The target is a NUDIX hydrolase from Pseudomonadota.

Target sequence: MHYQNPRNVVGVLPVLDDRILLCRRAIEPRYDKWTLPAGFMELGETTAQGAMRETQEEAGAQIELGPLYTVIDVPHAEQVHFFYLAKVLSEELYPGPESLEAAFFHLDDIPWTELAFRTIVTTLEHYIADLKTGVFPVHHYDIPVPFPKH

Starting nanobody, numbered sequentially along its chain: QVQLQESGGGLVQAGGSLRLSCTASGRTFDILAMGWFRQAPGKEREFVATVLWKRGRTDYADSVKGRFTISRDNAKNTVYLQMNSLKPEDTAVYYCAAIVLFGSNKLRAYRYWGQGTQVTVSS

Folding the sequences together gives this model.
Amino acid sequence: MHYQNPRNVVGVLPVLDDRILLCRRAIEPRYDKWTLPAGFMELGETTAQGAMRETQEEAGAQIELGPLYTVIDVPHAEQVHFFYLAKVLSEELYPGPESLEAAFFHLDDIPWTELAFRTIVTTLEHYIADLKTGVFPVHHYDIPVPFPKH
Amino acid sequence: QVQLQESGGGLVQAGGSLRLSCTASGRTFDILAMGWFRQAPGKEREFVATVLWKRGRTDYADSVKGRFTISRDNAKNTVYLQMNSLKPEDTAVYYCAAIVLFGSNKLRAYRYWGQGTQVTVSS
């Protein structure tokens, strides 16, 4: 069997009232940029189990997992990204070795230009838009091929 | 678990003003946001304005920006919609909504509705 499958990235959008939890990356790619807690799914776990594990590893946050929220095809990166909504249960954070920092951001203070990945940007954009309507469906879409930079 | 009671609708001439109120009762500590939607006859219900409950971030539909202002009084569990420079196109039933992301069923988001209040803008 010679299949090469896309890799699954699993993570959470952790919510505490009108704040969200971000981690500042301590590893490449996108060192020093902000991301949602996320990482590669491991064999033997569900997407939900992986999302919770990555949150603990990267932020040490106490969460209650909510529904699946975004499913994002990233064909150029050979990945699919899965983000769950999650309720943060405590303000205590214990960032792990892959995070320089973990912090809560009010929605008005999200560091848009310092976010590590397009999948993080679009997930947060959907969340802010869905707050207007009060409806939080699963959003399934793909990321367009990025334009070349200089 | 959240009940919403609206007031303040009525008949007003174009260019006039109205102020809508909506008071929440029940399990209000889980409210993330409150807002207003409207439905004109033969049209779908549309977003008008929202306010986040704790820090007061507001958002508006493009059609009402600059004319409508949403505000809140957390002590009274009340949200207000000040509607200025009203146009006949603003005629609709206005519905209060409360958004609870992780209510009693922590796996689901909920949106609670009021019964609606009629706003009629005559030309």

All structures and binding effects here come from computation, and none has been tested by experiment.

## Round 1: L32F

L32F pushes predicted binding sharply downward from the starting design, our first reference. The binder's Leu32, in CDR1, rests against the target's Asp17 and Leu131. Phenylalanine is also hydrophobic, but its rigid ring may be too bulky here. The variant has no reliable modeled placement on the target, so crowding is only an inference.

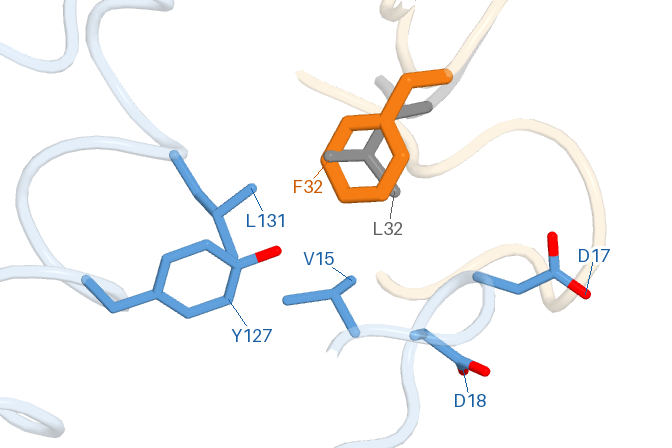
L32F near the target's Asp17 and Leu131, with the old side chain gray, the new one orange and target residues blue. Only one of the repeated predictions is pictured each time, with dashes for its possible hydrogen bonds; some don't hold up in repeat predictions, and the text doesn't count them.

## Round 2: R111Y

For R111Y, the computed result is a large loss relative to the reference. The binder's Arg111, in CDR3, lies against the target's Thr133 and Gly134 and hydrogen-bonds to the Thr133 backbone. Arginine's flexible chain and several donor groups suit an exposed backbone carbonyl at the end of a helix. The stiffer tyrosine probably cannot reproduce that geometry, though the model cannot place this variant with confidence.

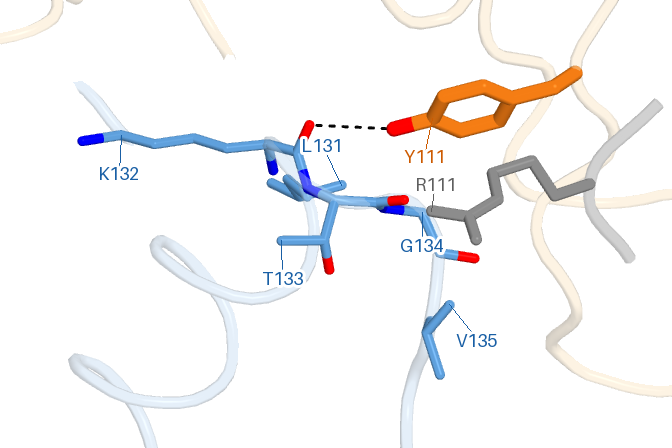
R111Y beside the target's Thr133 and Gly134.

## Round 3: L101I and F102W

Together, L101I and F102W give a predicted regression from the reference. These CDR3 residues cover a mostly hydrophobic patch: Leu101 meets the target's Val15, Tyr127 and Phe136, while Phe102 lies along the strand from Leu85 to Lys87. Both swaps keep the greasy character but change the shape, so fit may matter as much as hydrophobicity. The new contacts are uncertain, and either swap could be responsible.

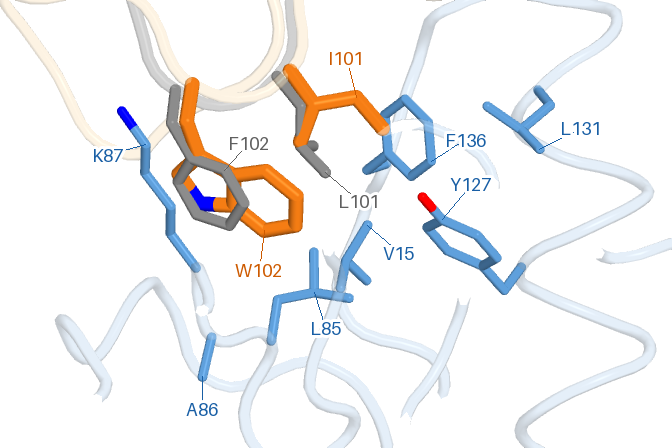
L101I and F102W among the target's Val15, Leu85, Lys87, Tyr127 and Phe136.

## Round 4: I99V

On this prediction, I99V makes binding much weaker. The binder's Ile99, in CDR3, sits against the target's Gly134. Glycine has no side chain to offer, so a partner must reach all the way to its backbone. Valine is one carbon shorter than isoleucine and may leave a gap, although there is no dependable model of the complex to confirm it.

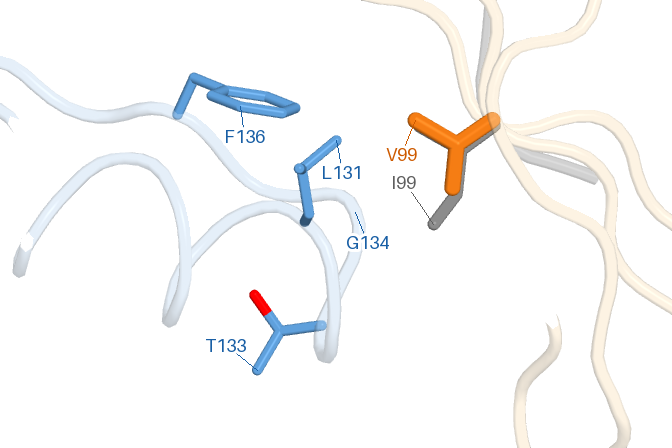
I99V near the target's Gly134 and Phe136.

## Round 5: R55S and R57Y

Following R55S and R57Y, the complex is expected to be far less stable. In the binder's CDR2, Arg55 touches the target's Asp18 and hydrogen-bonds to His106, while Arg57 forms a salt bridge with Asp108. The pair removes positive charge facing an acidic surface, and tyrosine cannot replace a salt bridge. No convincing arrangement emerges, and we cannot divide the loss between the swaps.

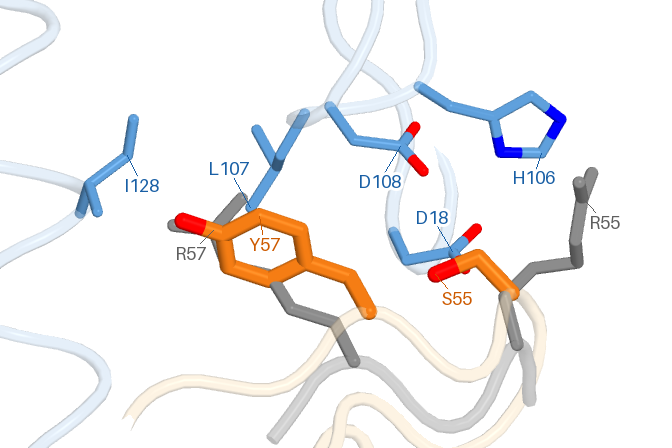
R55S and R57Y facing the target's Asp18, His106 and Asp108.

## Round 6: L32G and R55A

The computed binding call for L32G with R55A is a large loss. Glycine removes the side chain that touched the target's Asp17 and Leu131, and it may loosen CDR1. Alanine leaves no side-chain group able to hydrogen-bond near the target's Asp18 and His106. Either change could matter, and the variant's position on the target is unresolved.

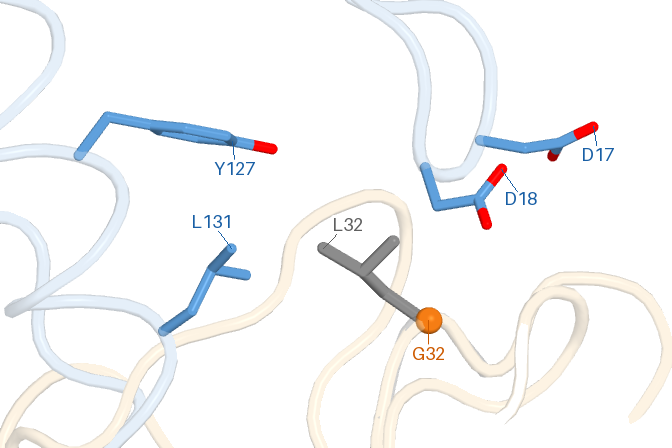
L32G laid onto the earlier design's pose, near the target's Asp17 and Leu131.

## Round 7: F102D

F102D drives predicted binding steeply down. The binder's Phe102 covers the target's Leu85, Ala86 and Lys87. A nearby lysine can make aspartate look attractive, but the swap trades a broad nonpolar ring for a small charged group that is costly to strip of water. Lost packing is a likely explanation, though the model settles on no trustworthy pose.

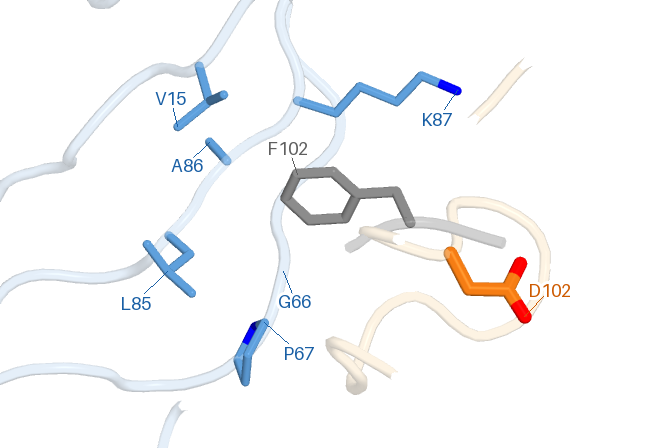
F102D beside the target's Leu85, Ala86 and Lys87.

## Round 8: T50I

With T50I, modeled binding shows a loss relative to the reference. The binder's Thr50, in CDR2, only grazes the target's Leu131 and Lys132. Isoleucine might seem able to fill that space, but it also removes a hydroxyl. The position may depend on threonine's particular size and polarity. The light original contact and the variant's uncertain placement leave the cause open.

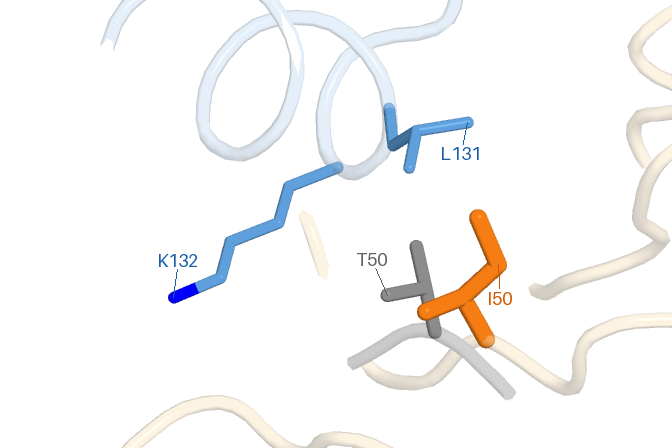
T50I next to the target's Leu131 and Lys132.

## Round 9: D59I

D59I registers as a step back in predicted binding. The binder's Asp59, in CDR2, lies against the target's Lys132, putting a negative charge near a positive one. Isoleucine could touch the lysine's carbon chain but offers nothing to its charged tip. Losing that charge match is a plausible cause, although the new contacts cannot be read reliably.

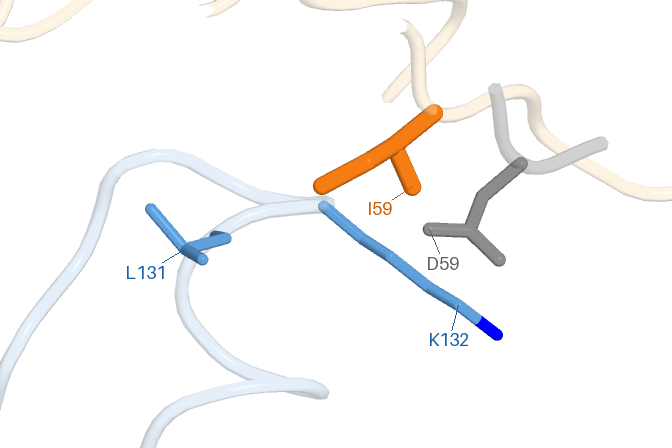
D59I near the target's Leu131 and Lys132.

## Round 10: L101I and A109V

By this estimate, L101I with A109V weakens binding. The binder's Leu101 and Ala109 both touch the target's Phe136, and Leu101 also reaches Val15 and Tyr127. Both replacements branch close to the backbone, which may disturb CDR3 around that ring. Again no clear pose results. L101I has now appeared in two losing pairs, which makes it a suspect without isolating its effect.

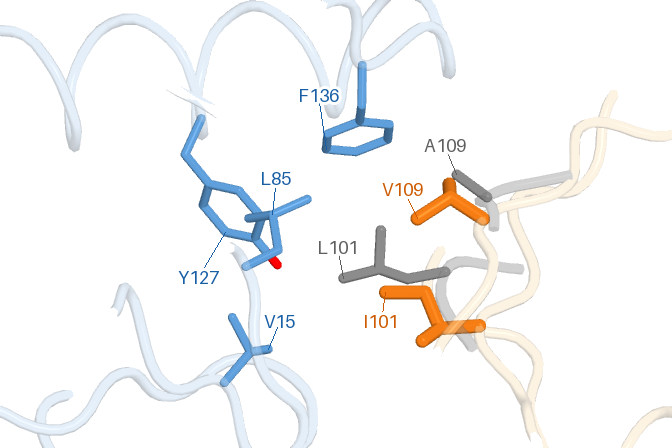
L101I and A109V around the target's Val15, Tyr127 and Phe136.

## Round 11: R55I

After R55I, the modeled complex is much less stable. The binder's Arg55 meets a polar surface at the target's Asp18 and His106, and isoleucine's side chain can hydrogen-bond to neither. The variant cannot be confidently positioned, but this single swap suggests that a purely hydrophobic residue suits the site poorly. The starting design is still the reference.

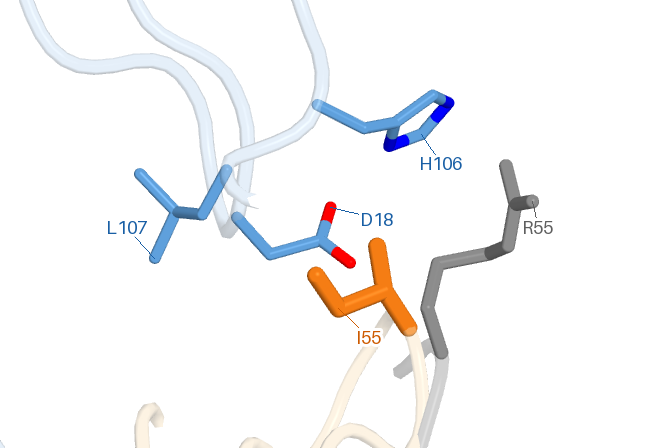
R55I laid onto the earlier design's pose, near the target's Asp18 and His106.

## Round 12: Y110R

The predicted verdict on Y110R is a gain. Neither tyrosine nor arginine at this CDR3 position keeps a steady contact with the target. Elsewhere, the binder's Phe102 picks up the target's Val15, while Arg55 loses its hydrogen bond to His106 and Arg111 stops touching Gly134. These mixed shifts do not explain the gain, which may come indirectly from loop shape or overall charge. Y110R is carried into the new reference.

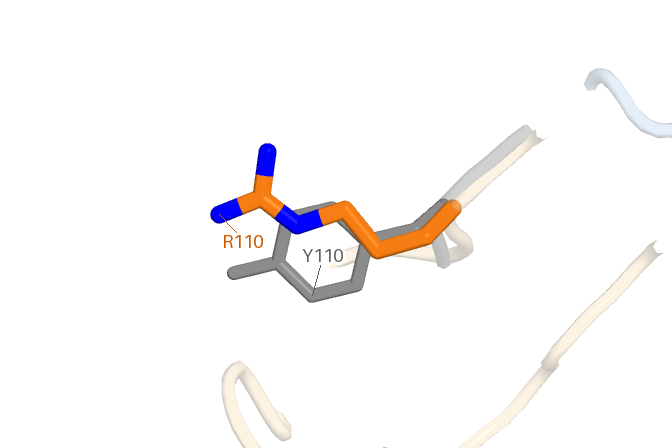
Y110R, with no target residue close enough to be drawn.

## Round 13: T50S

T50S sends predicted binding well below the reference. The binder's Thr50 now rests against the target's Lys132. Serine keeps the hydroxyl but drops a methyl group, and the variant has no credible pose. Since isoleucine also fared poorly, the position may need both threonine's compact branching and its polarity, perhaps partly to support the nanobody's own structure.

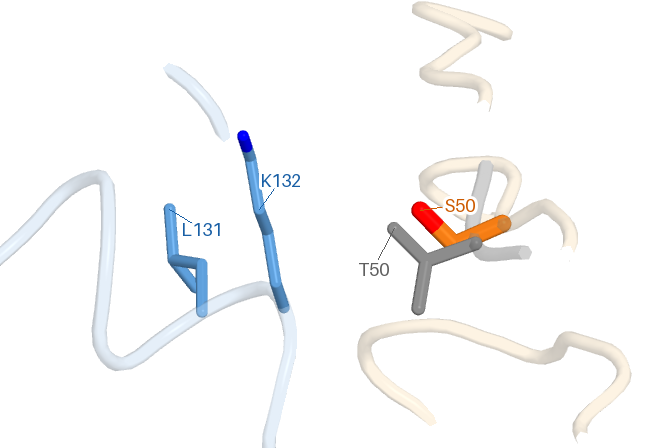
T50S beside the target's Leu131 and Lys132.

## Round 14: K106S

For K106S, the computed result is a large gain over the reference. The binder's Lys106, in CDR3, touches the target's Glu64 and forms a salt bridge with it, whereas serine makes no lasting contact. The binder's neighboring Leu107 now settles against Glu64, and Phe102 lets go of the target's Val15.

An exposed salt bridge can be worth little, because both charges are already content in water. Removing the long lysine may let the loop seat better, though the contacts alone do not account for so large a gain. K106S joins the reference.

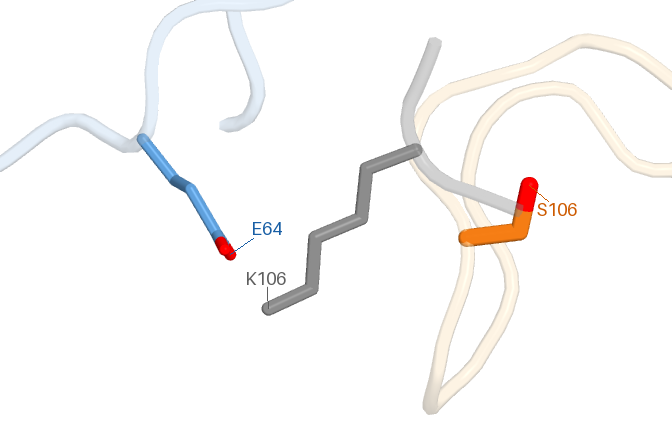
K106S near the target's Glu64.

## Round 15: A109P

A109P comes out as a predicted improvement on the reference. The binder's Ala109 touches the target's Phe136, and proline keeps that contact while also reaching Pro67. Its ring adds nonpolar surface and restricts the backbone, which may hold CDR3 in a suitable shape. Valine's poor showing here came alongside L101I, so it did not rule out a larger residue. A109P is kept.

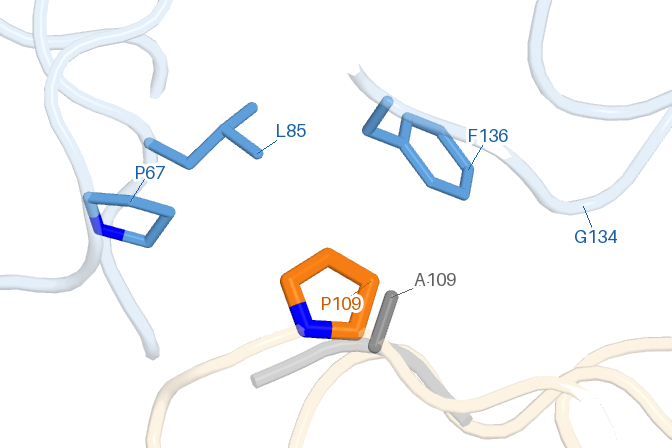
A109P near the target's Pro67 and Phe136.

## Round 16: F102Y and R108L

On this prediction, F102Y with R108L makes binding far weaker. Where the binder's Phe102 covered the target's Leu85, Ala86 and Lys87, tyrosine merely brushes Lys87. The binder's Leu108 sits against the target's Pro67, which Arg108 hardly reached. Meanwhile the binder's Leu52 gains contact with the target's Leu107, and the binder's own Leu107 loses the target's Lys87.

Tyrosine's hydroxyl may be hard to accommodate on this strand. That fits the earlier losses involving position 102, but R108L could contribute too. Neither swap is kept.

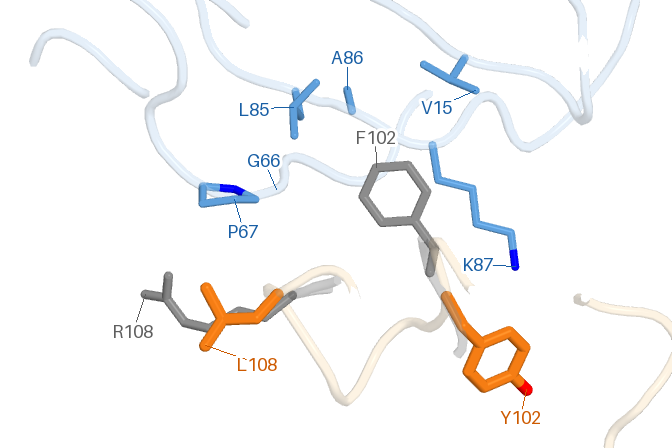
F102Y and R108L near the target's Pro67, Leu85, Ala86 and Lys87.

## Round 17: L32T and R55S

Following L32T and R55S, the complex is predicted to be more stable. The binder's Thr32 only skims the target's Asp18 and Leu131, giving up leucine's firmer contacts with Asp17 and Leu131. Arg55, which in this reference again hydrogen-bonds to the target's His106, gives way to a serine that nestles against Asp18 with both side-chain and backbone hydrogen bonds. The binder's Leu52 also gains Asp18, and Phe102 regains Val15.

A short hydroxyl-bearing residue may let CDR2 close around the aspartate in a way alanine and isoleucine could not. Yet R55S was part of a large loss in round 5, with a different partner and background, so neither swap earns sole credit. Both enter the reference.

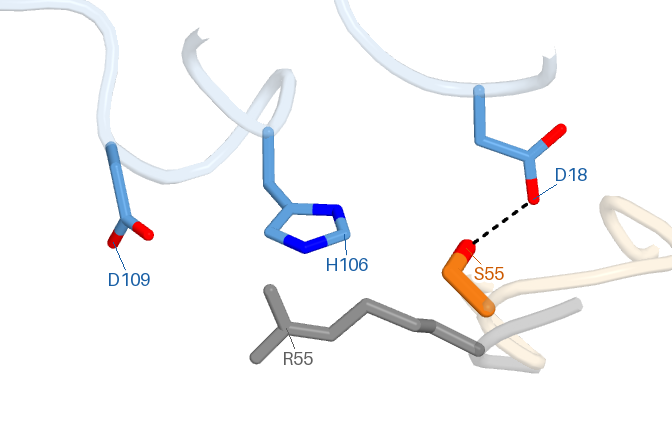
R55S near the target's Asp18 and His106.

## Round 18: R108K

The computed call for R108K is essentially no change. Neither arginine nor lysine at this CDR3 position holds a steady contact with the target, and the positive charge is preserved, so a neutral result is unsurprising. The reference keeps Arg108.

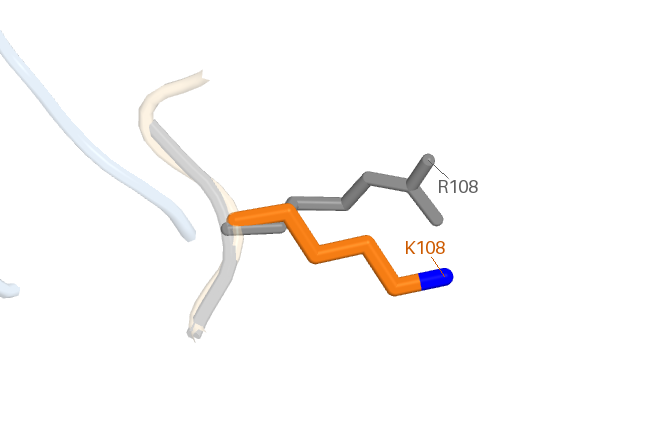
R108K, with no target residue near enough to be shown.

## The resulting design

The best design is the reference from round 17, carrying L32T, R55S, K106S, A109P and Y110R. Its interface is modeled with confidence, and it is predicted to bind far better than the starting nanobody.

Final sequence: QVQLQESGGGLVQAGGSLRLSCTASGRTFDITAMGWFRQAPGKEREFVATVLWKSGRTDYADSVKGRFTISRDNAKNTVYLQMNSLKPEDTAVYYCAAIVLFGSNSLRPRRYWGQGTQVTVSS

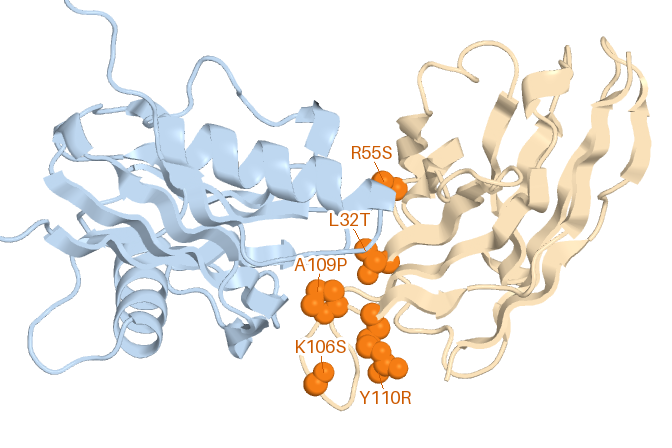
The whole final complex, with the target pale blue, the binder pale orange and side chains that differ from the start as orange spheres.

## What this target wants

The predictions favor closely fitted nonpolar side chains in CDR3. The binder's Ile99 meets the target's Gly134, Leu101 meets Val15, Tyr127 and Phe136, and Phe102 covers Val15 and the strand from Leu85 to Lys87. Pro109 spans the target's Pro67 and Phe136, and the binder's Leu107 lies along Glu64, Gly66 and Lys87.

Around that patch, they favor matched polar partners. The binder's Lys54, Arg57 and Asp59 form salt bridges with the target's Asp17, Asp108 and Lys132, respectively. Ser55, introduced together with Thr32, hydrogen-bonds to the target's Asp18, and Arg111 to the Thr133 backbone. The binder's Phe47 and Thr50 support the target's Lys132, with Phe37 on Thr133 and Leu52 on Asp18 and Leu131, though of these only Thr50 was varied. Away from direct contact, the models prefer serine to lysine at binder position 106 and arginine to tyrosine at 110.

The predictions argue against aromatic rings at binder positions 32 and 111, isoleucine at 55 or 59, a shorter residue at 99, and either serine or isoleucine at 50. They also favor leaving Leu101 and Phe102 alone, since every variant that changed either is predicted to bind less well.